# Side-chain replacements in a nanobody against a Roseivirga LytTR domain

The target is an HTH LytTR-type domain-containing protein from the bacterium Roseivirga, and the sequence used here may represent just one domain of it. The site is built mainly from β-strands and adjoining loops, where aromatic and aliphatic side chains lie among several acidic ones.

Target sequence: MRKENNILIPTTKGVQLEKIKNILCVCAEGSYSELILTSGAKHMISKNLSNLTSLLPDQTFFRIHSSVIINISHIVEIIENEVVMTNDFHFPIAQRRKKEFLEFLKRNSLAL

Starting nanobody: EVQLVESGGGLVQAGGSLRLSCVASGIILENRSMAWYRQPPGNERDWVATINRERTFYADSVKGRFTVSRDNAKNTLYLQMNSLEPEDTATYYCWDGRNKIWGQGTLVTVSS

The binder is a 112-residue VHH, numbered sequentially along the chain rather than by an antibody scheme. All structures and binding effects described here come from computation, not from experiment.

In the starting model, the nanobody's CDR1 and CDR2 meet the target's stretch from Asp88 to Pro92, with CDR2 also reaching Glu29, Glu34 and Lys42. CDR3 lies against target Glu77, Ile79, Glu80, Glu82 and Asp88, while framework residues touch target His65, Glu80, Asn81 and Pro92. Each trial modifies the best design so far, the incumbent, and is compared with it.

## Trial 1: R53N

With R53N, in CDR2, computed binding goes down. The binder's Arg53 packs against target Phe89, whereas the shorter asparagine finds no lasting contact. Elsewhere, binder Ser33 loses its hydrogen bond to the backbone of target His90, and binder Arg55 comes close to the like-charged target Lys42. Arginine's length probably lets it cover the phenylalanine ring and steady the surrounding loop. The starting design remains the incumbent.

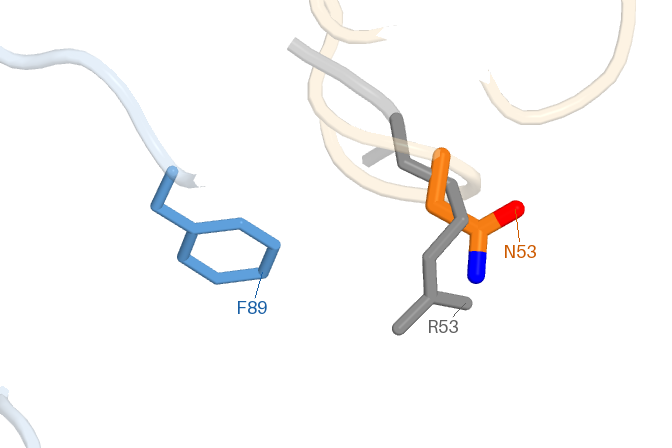
R53N beside target Phe89, with the old side chain in gray, the new one in orange and the target in blue. Only one of the repeated predictions is pictured each time, with dashes for its possible hydrogen bonds; a bond that most other predictions lack is treated as absent in the text.

## Trial 2: T50D/R55Y

Predicted affinity is lower for the CDR2 pair T50D/R55Y. The binder's Arg55 packs on target Cys27 and forms salt bridges with Glu29 and Glu34. Tyrosine gives these up to lie against target Ile36, Lys42 and Phe89, hydrogen bonding to the lysine. At binder position 50, aspartate only grazes the surface around target His90 and Pro92, much as threonine does.

Either the lost salt bridges or a carboxylate placed beside a largely nonpolar patch could be responsible, and the trial cannot separate them. Neither replacement is kept.

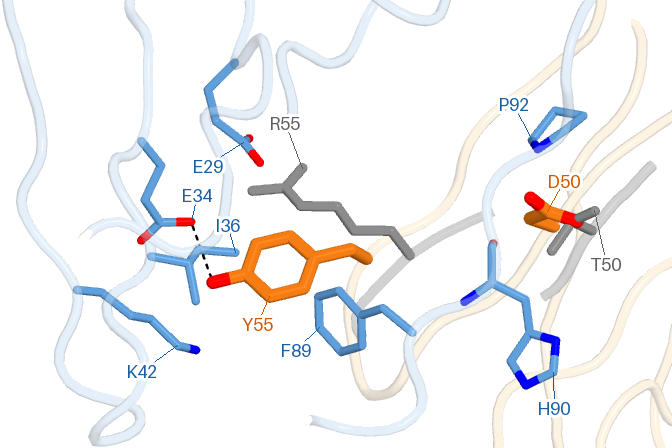
T50D/R55Y with target Glu29, Glu34, Ile36, Lys42, Phe89, His90 and Pro92.

## Trial 3: E54M

E54M leaves predicted affinity essentially unchanged. In CDR2, Glu54 has mixed surroundings: it packs on target Phe89 and forms a salt bridge with Lys42, but also sits near the negative charge of Glu34. Methionine packs on target Ile36, Lys42 and Phe89, and binder Arg53 gains a hydrogen bond to the backbone of target Asn87. Relief of repulsion and added packing may roughly offset the lost salt bridge. The incumbent keeps its glutamate.

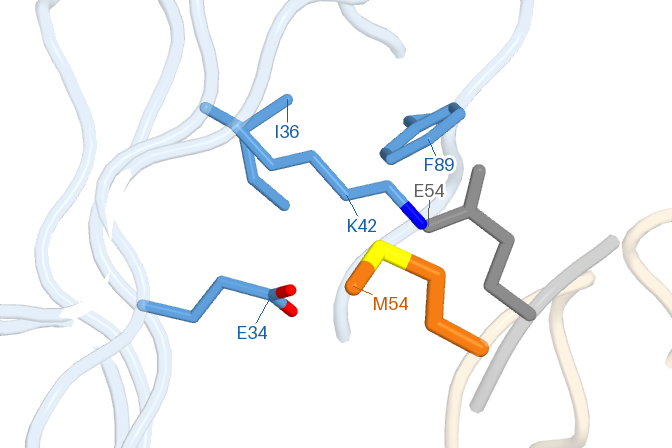
E54M among target Glu34, Ile36, Lys42 and Phe89.

## Trial 4: S33T

S33T, in CDR1, is computed to be strongly unfavorable. The binder's Ser33 packs on target His90 and hydrogen bonds to the backbone at Asp88 and His90. Threonine keeps the hydroxyl and adds only a methyl group, yet the complex can no longer be modelled with confidence, so there are no new contacts to interpret. A reasonable inference is that a side chain this close to the target's main chain has no room for a β-branch. Serine stays.

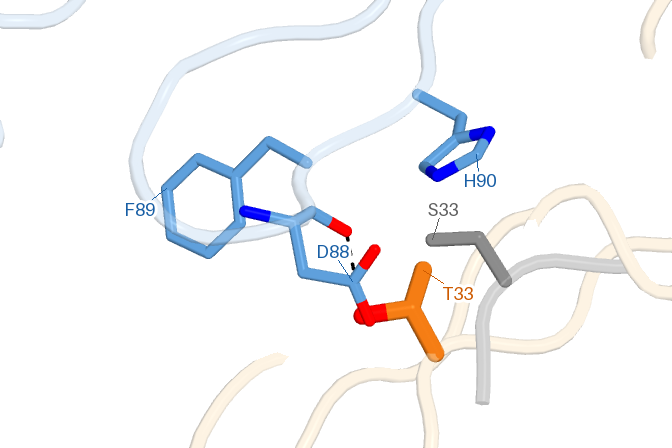
S33T next to target Asp88, Phe89 and His90.

## Trial 5: E54V

Predicted affinity rises with E54V. Valine packs on target Ile36 and Phe89, giving up both the glutamate's salt bridge to Lys42 and its repulsion from Glu34. Its neighbors in the binder gain hydrogen bonds to the target backbone, Asn52 to His90 and Arg53 to Asn87.

Removing the charge cannot be the whole explanation, since methionine does that too without a net benefit. The compact valine may let CDR2 settle better against the target. The E54V design becomes the incumbent.

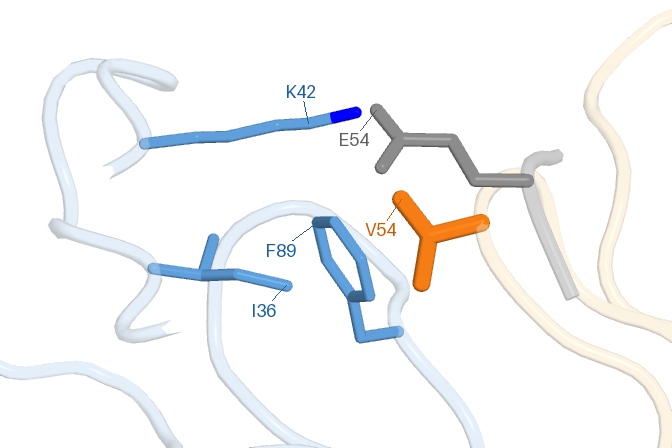
E54V with target Ile36, Lys42 and Phe89.

## Trial 6: N52Y

Computed binding goes down sharply with N52Y. In the incumbent, the amide of CDR2's Asn52 hydrogen bonds to the backbone of target His90. With tyrosine there, no reliable placement of the nanobody emerges. The ring is probably too large for a position so near the target strand, and its hydroxyl would lie too far out to replace the amide. Asparagine is retained.

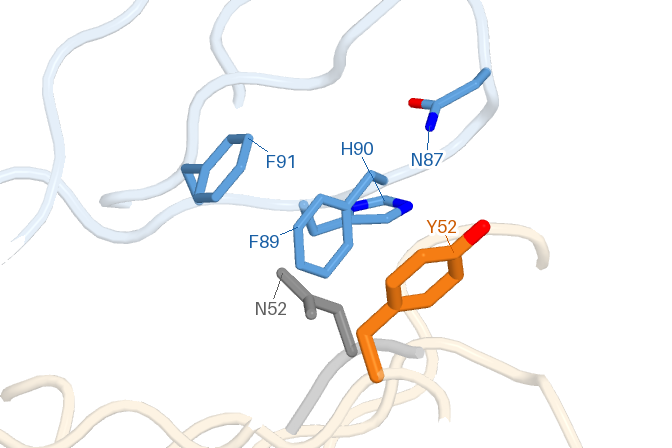
N52Y beside target Asn87, Phe89, His90 and Phe91.

## Trial 7: F57V

For F57V, also in CDR2, predicted affinity is much lower. The binder's Phe57 spans a hydrophobic patch made by target Val68, Phe91 and Pro92, of which valine reaches only Phe91. The effect spreads to the framework, where binder Tyr37 and Trp47 both lose their hold on target Asn81. This suggests that the ring both buries nonpolar surface and helps set the angle at which the nanobody sits. The replacement is discarded.

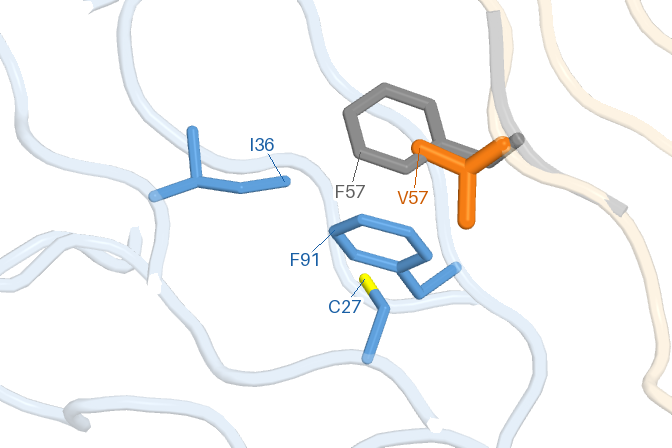
F57V with target Cys27, Ile36 and Phe91, the old binder superposed on the new pose.

## Trial 8: T50L/V54R

Together, T50L/V54R are computed to be favorable. The binder's Thr50 packs only on target Pro92, while leucine extends to Glu82, His90 and Phe91 as well. Binder Arg54 gives up valine's contact with target Ile36 but keeps Phe89 and forms a salt bridge with Glu34, although it also lies against the positively charged Lys42. In the framework, Tyr37 gains a hydrogen bond to target Glu82.

Fuller packing at position 50 and charge pairing at position 54 are both plausible contributors, but neither is tested alone. Both replacements pass into the new incumbent.

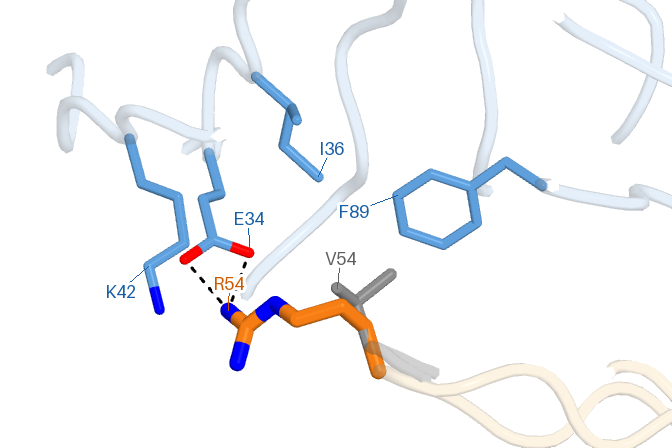
The V54R replacement with target Glu34, Ile36, Lys42 and Phe89.

## Trial 9: N99S

N99S makes no appreciable difference to computed binding. Neither asparagine nor serine at this CDR3 position holds a persistent contact with the target, so exchanging one small polar group for another would be expected to matter little. The incumbent keeps Asn99.

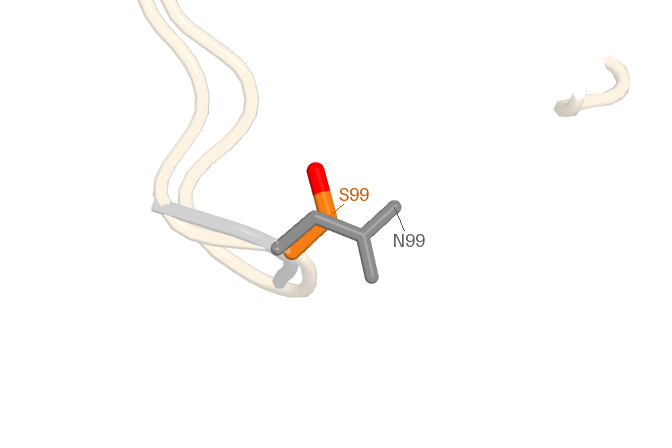
N99S, with no target residue near enough to be drawn.

## Trial 10: L50F

Predicted affinity falls with L50F. Phenylalanine touches the same target residues as leucine, namely Glu82, His90, Phe91 and Pro92, so the differences lie elsewhere. Binder Ser33 loses its bond to the backbone of target His90, and binder Tyr37 loses its packing on target Asn81 and its bond to Glu82. New hydrogen bonds from the framework's Asp46 and Trp47 evidently do not compensate. The larger, rigid ring may push the neighboring contacts out of position. Leucine stays.

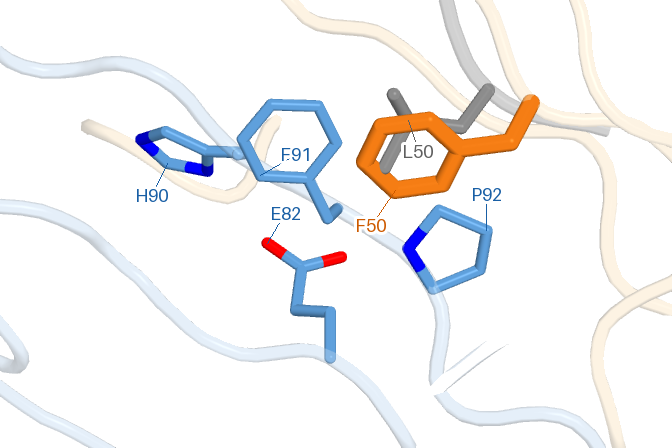
L50F against target Glu82, His90, Phe91 and Pro92.

## Trial 11: L50I

With L50I, predicted affinity falls steeply. Isoleucine keeps contact with target Glu82 and Pro92 but not with His90 or Phe91, and binder Tyr37 and Trp47 disengage from target Asn81, as they do with F57V. Leucine and isoleucine are isomers, so shape is the likely cause: branching at the β-carbon puts bulk near the binder's backbone and less of it toward the target's rings. The incumbent is unchanged.

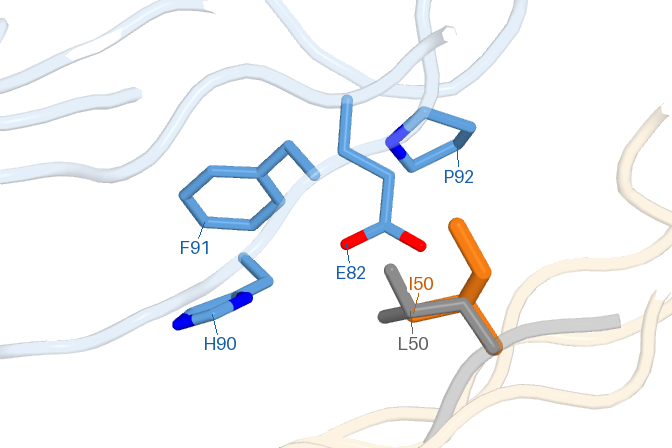
L50I against target Glu82, His90, Phe91 and Pro92.

## Trial 12: W95Y

Computed binding is about level after W95Y. In CDR3, Trp95 packs on target Ile79 and Glu80 and hydrogen bonds to Glu82. Tyrosine packs on the two glutamates, without the hydrogen bond or the Ile79 contact, and binder Leu50 slips off target Phe91. Either aromatic side chain seems to cover this surface adequately. With nothing gained, tryptophan is kept.

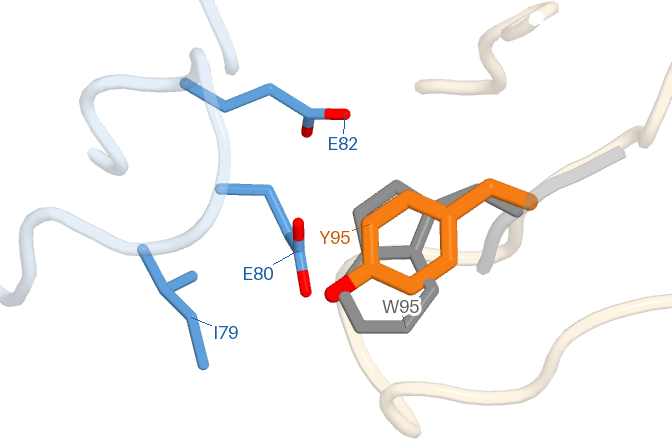
W95Y with target Ile79, Glu80 and Glu82.

## Trial 13: G97M

G97M, in CDR3, is computed to be highly unfavorable. The binder's Gly97 just brushes target His90, whereas methionine contacts Glu77, Ile79, Glu82, Val84 and His90. Meanwhile binder Leu50 loses target Pro92, and binder Trp95 loses Ile79.

The new contacts do not explain the result. The side chain may wedge the surfaces apart, or the loop may need a backbone conformation that glycine adopts most easily. Glycine remains.

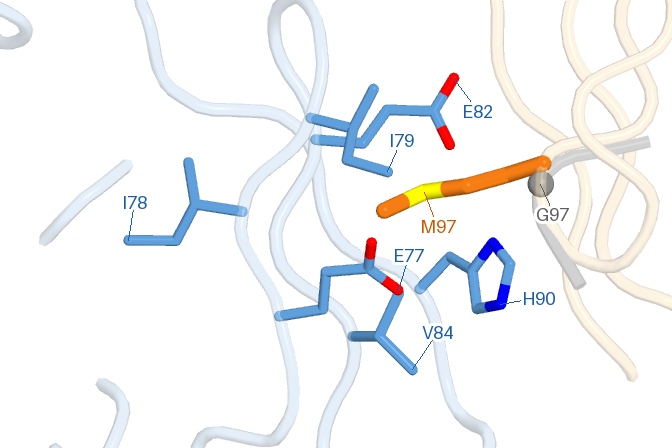
G97M among target Glu77, Ile79, Glu82, Val84 and His90.

## Trial 14: R54W

Computed binding goes up with R54W. The binder's Arg54 pairs with target Glu34 and packs on Phe89, but sits against the like-charged Lys42. Tryptophan spreads across target Cys25, Cys27, Glu34, Ile36, Phe89 and Phe91 and hydrogen bonds to Glu34. Binder Phe57 now reaches target Cys27 too.

The indole appears well matched to a hydrophobic patch with a polar rim: it covers more than the other side chains tried here, offers an NH to the glutamate and brings no charge to repel either neighbor. This design takes over as the incumbent.

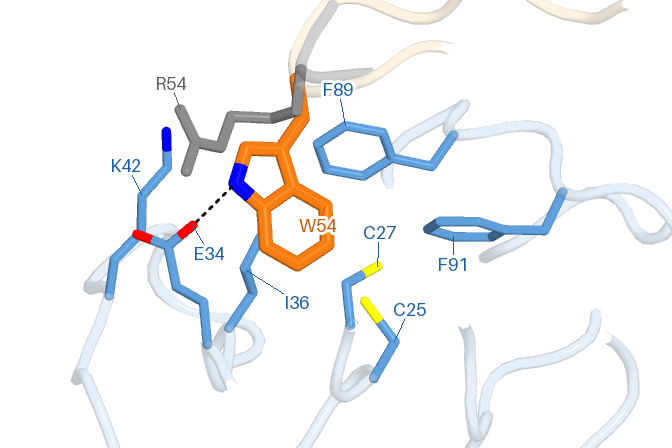
R54W with target Cys25, Cys27, Glu34, Ile36, Lys42, Phe89 and Phe91.

## Trial 15: R55F

Predicted affinity is lower with R55F. Phenylalanine keeps the contact with target Cys27 and adds Ile36, but cannot reproduce arginine's salt bridges to Glu29 and Glu34. Binder Trp54 shifts from target Cys25 toward Gly40 and Lys42, while binder Asn52 and Arg53 lose their respective contacts with target Phe89 and Asn87. The same salt bridges disappear in T50D/R55Y, and this single replacement supports the inference that the acidic pair is better served by a positive charge than by a ring. Arginine is retained.

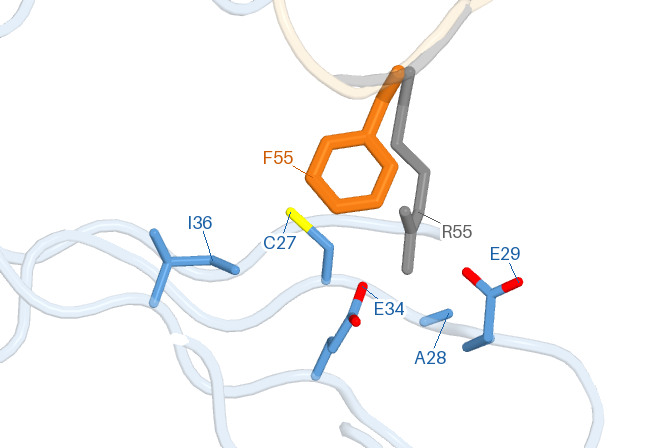
R55F near target Cys27, Ala28, Glu29, Glu34 and Ile36.

## Trial 16: G97F

G97F brings a large fall in predicted affinity. Where the binder's glycine hardly meets the target, phenylalanine contacts Glu77, Ile79, Glu82, Val84 and His90, just as methionine does. Binder Ser33 loses its bond to the target's His90 backbone, Asn52 its packing on target Phe89, and Trp95 its packing on target Ile79. A flexible chain and a rigid ring thus fare similarly, which is consistent with either limited room or a backbone that needs glycine. The replacement is not kept.

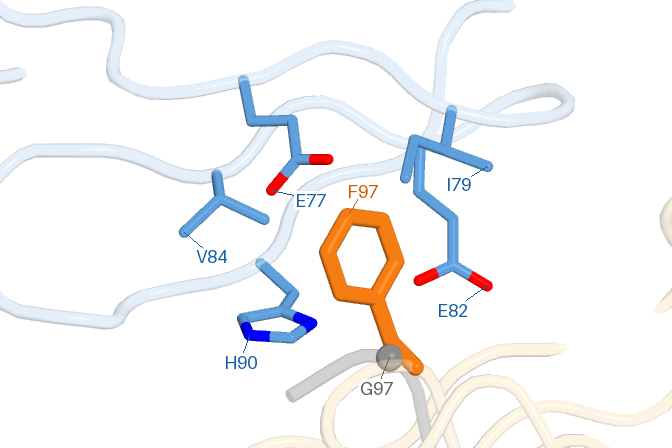
G97F among target Glu77, Ile79, Glu82, Val84 and His90.

## The resulting design: T50L/E54W

The best design overall is the incumbent from trial 14, which differs from the start by T50L/E54W.

Final nanobody: EVQLVESGGGLVQAGGSLRLSCVASGIILENRSMAWYRQPPGNERDWVALINRWRTFYADSVKGRFTVSRDNAKNTLYLQMNSLEPEDTATYYCWDGRNKIWGQGTLVTVSS

Its predicted affinity is much higher than that of the starting nanobody, and the interface is modelled with confidence. The model also shows the backbone of binder Tyr58 hydrogen bonding to target His65, and binder Asp60 forming a salt bridge with target Arg96.

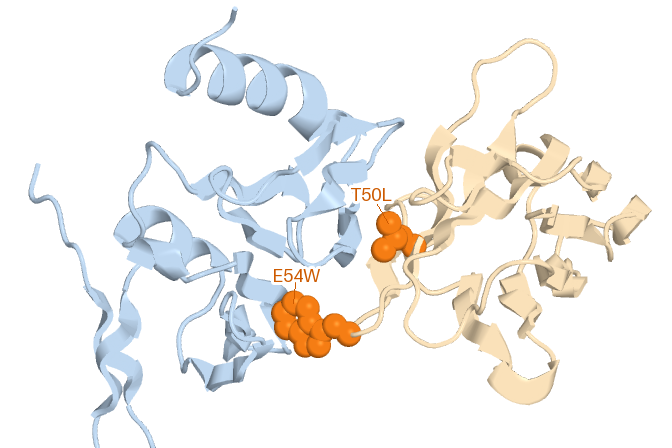
The whole final complex, with the target in pale blue, the binder in pale orange and the side chains that differ from the start as orange spheres.

## What this target wants from a binder

The predictions favor a binder whose CDR2 covers the target's hydrophobic surface with well-fitted side chains. Tryptophan at binder position 54 suits the patch around target Cys25, Cys27, Ile36 and Phe89, and phenylalanine at 57 suits Val68, Phe91 and Pro92. At position 50, beside target His90 and Phe91, leucine is preferred to either its β-branched isomer or a phenyl ring.

Along the target backbone from Asp88 to His90, the models favor small hydrogen-bonding residues, the binder's Ser33 and Asn52. They also favor arginine at binder position 53, lying over target Phe89, and at 55, pairing with target Glu29 and Glu34. Binder position 95 accepts tryptophan or tyrosine, and 99 accepts asparagine or serine. The framework contacts around target Asn81 and the salt bridges from binder Arg98 and Lys100 are present in both the starting and final models, though no replacement tests them directly.

The changes to avoid, on these predictions, are added bulk at binder positions 33, 52 and 97, shorter side chains at 53 and 57, and an aromatic ring in place of the charge at 55. Extra contacts tend to be favored only when the neighboring packing and hydrogen bonds survive them.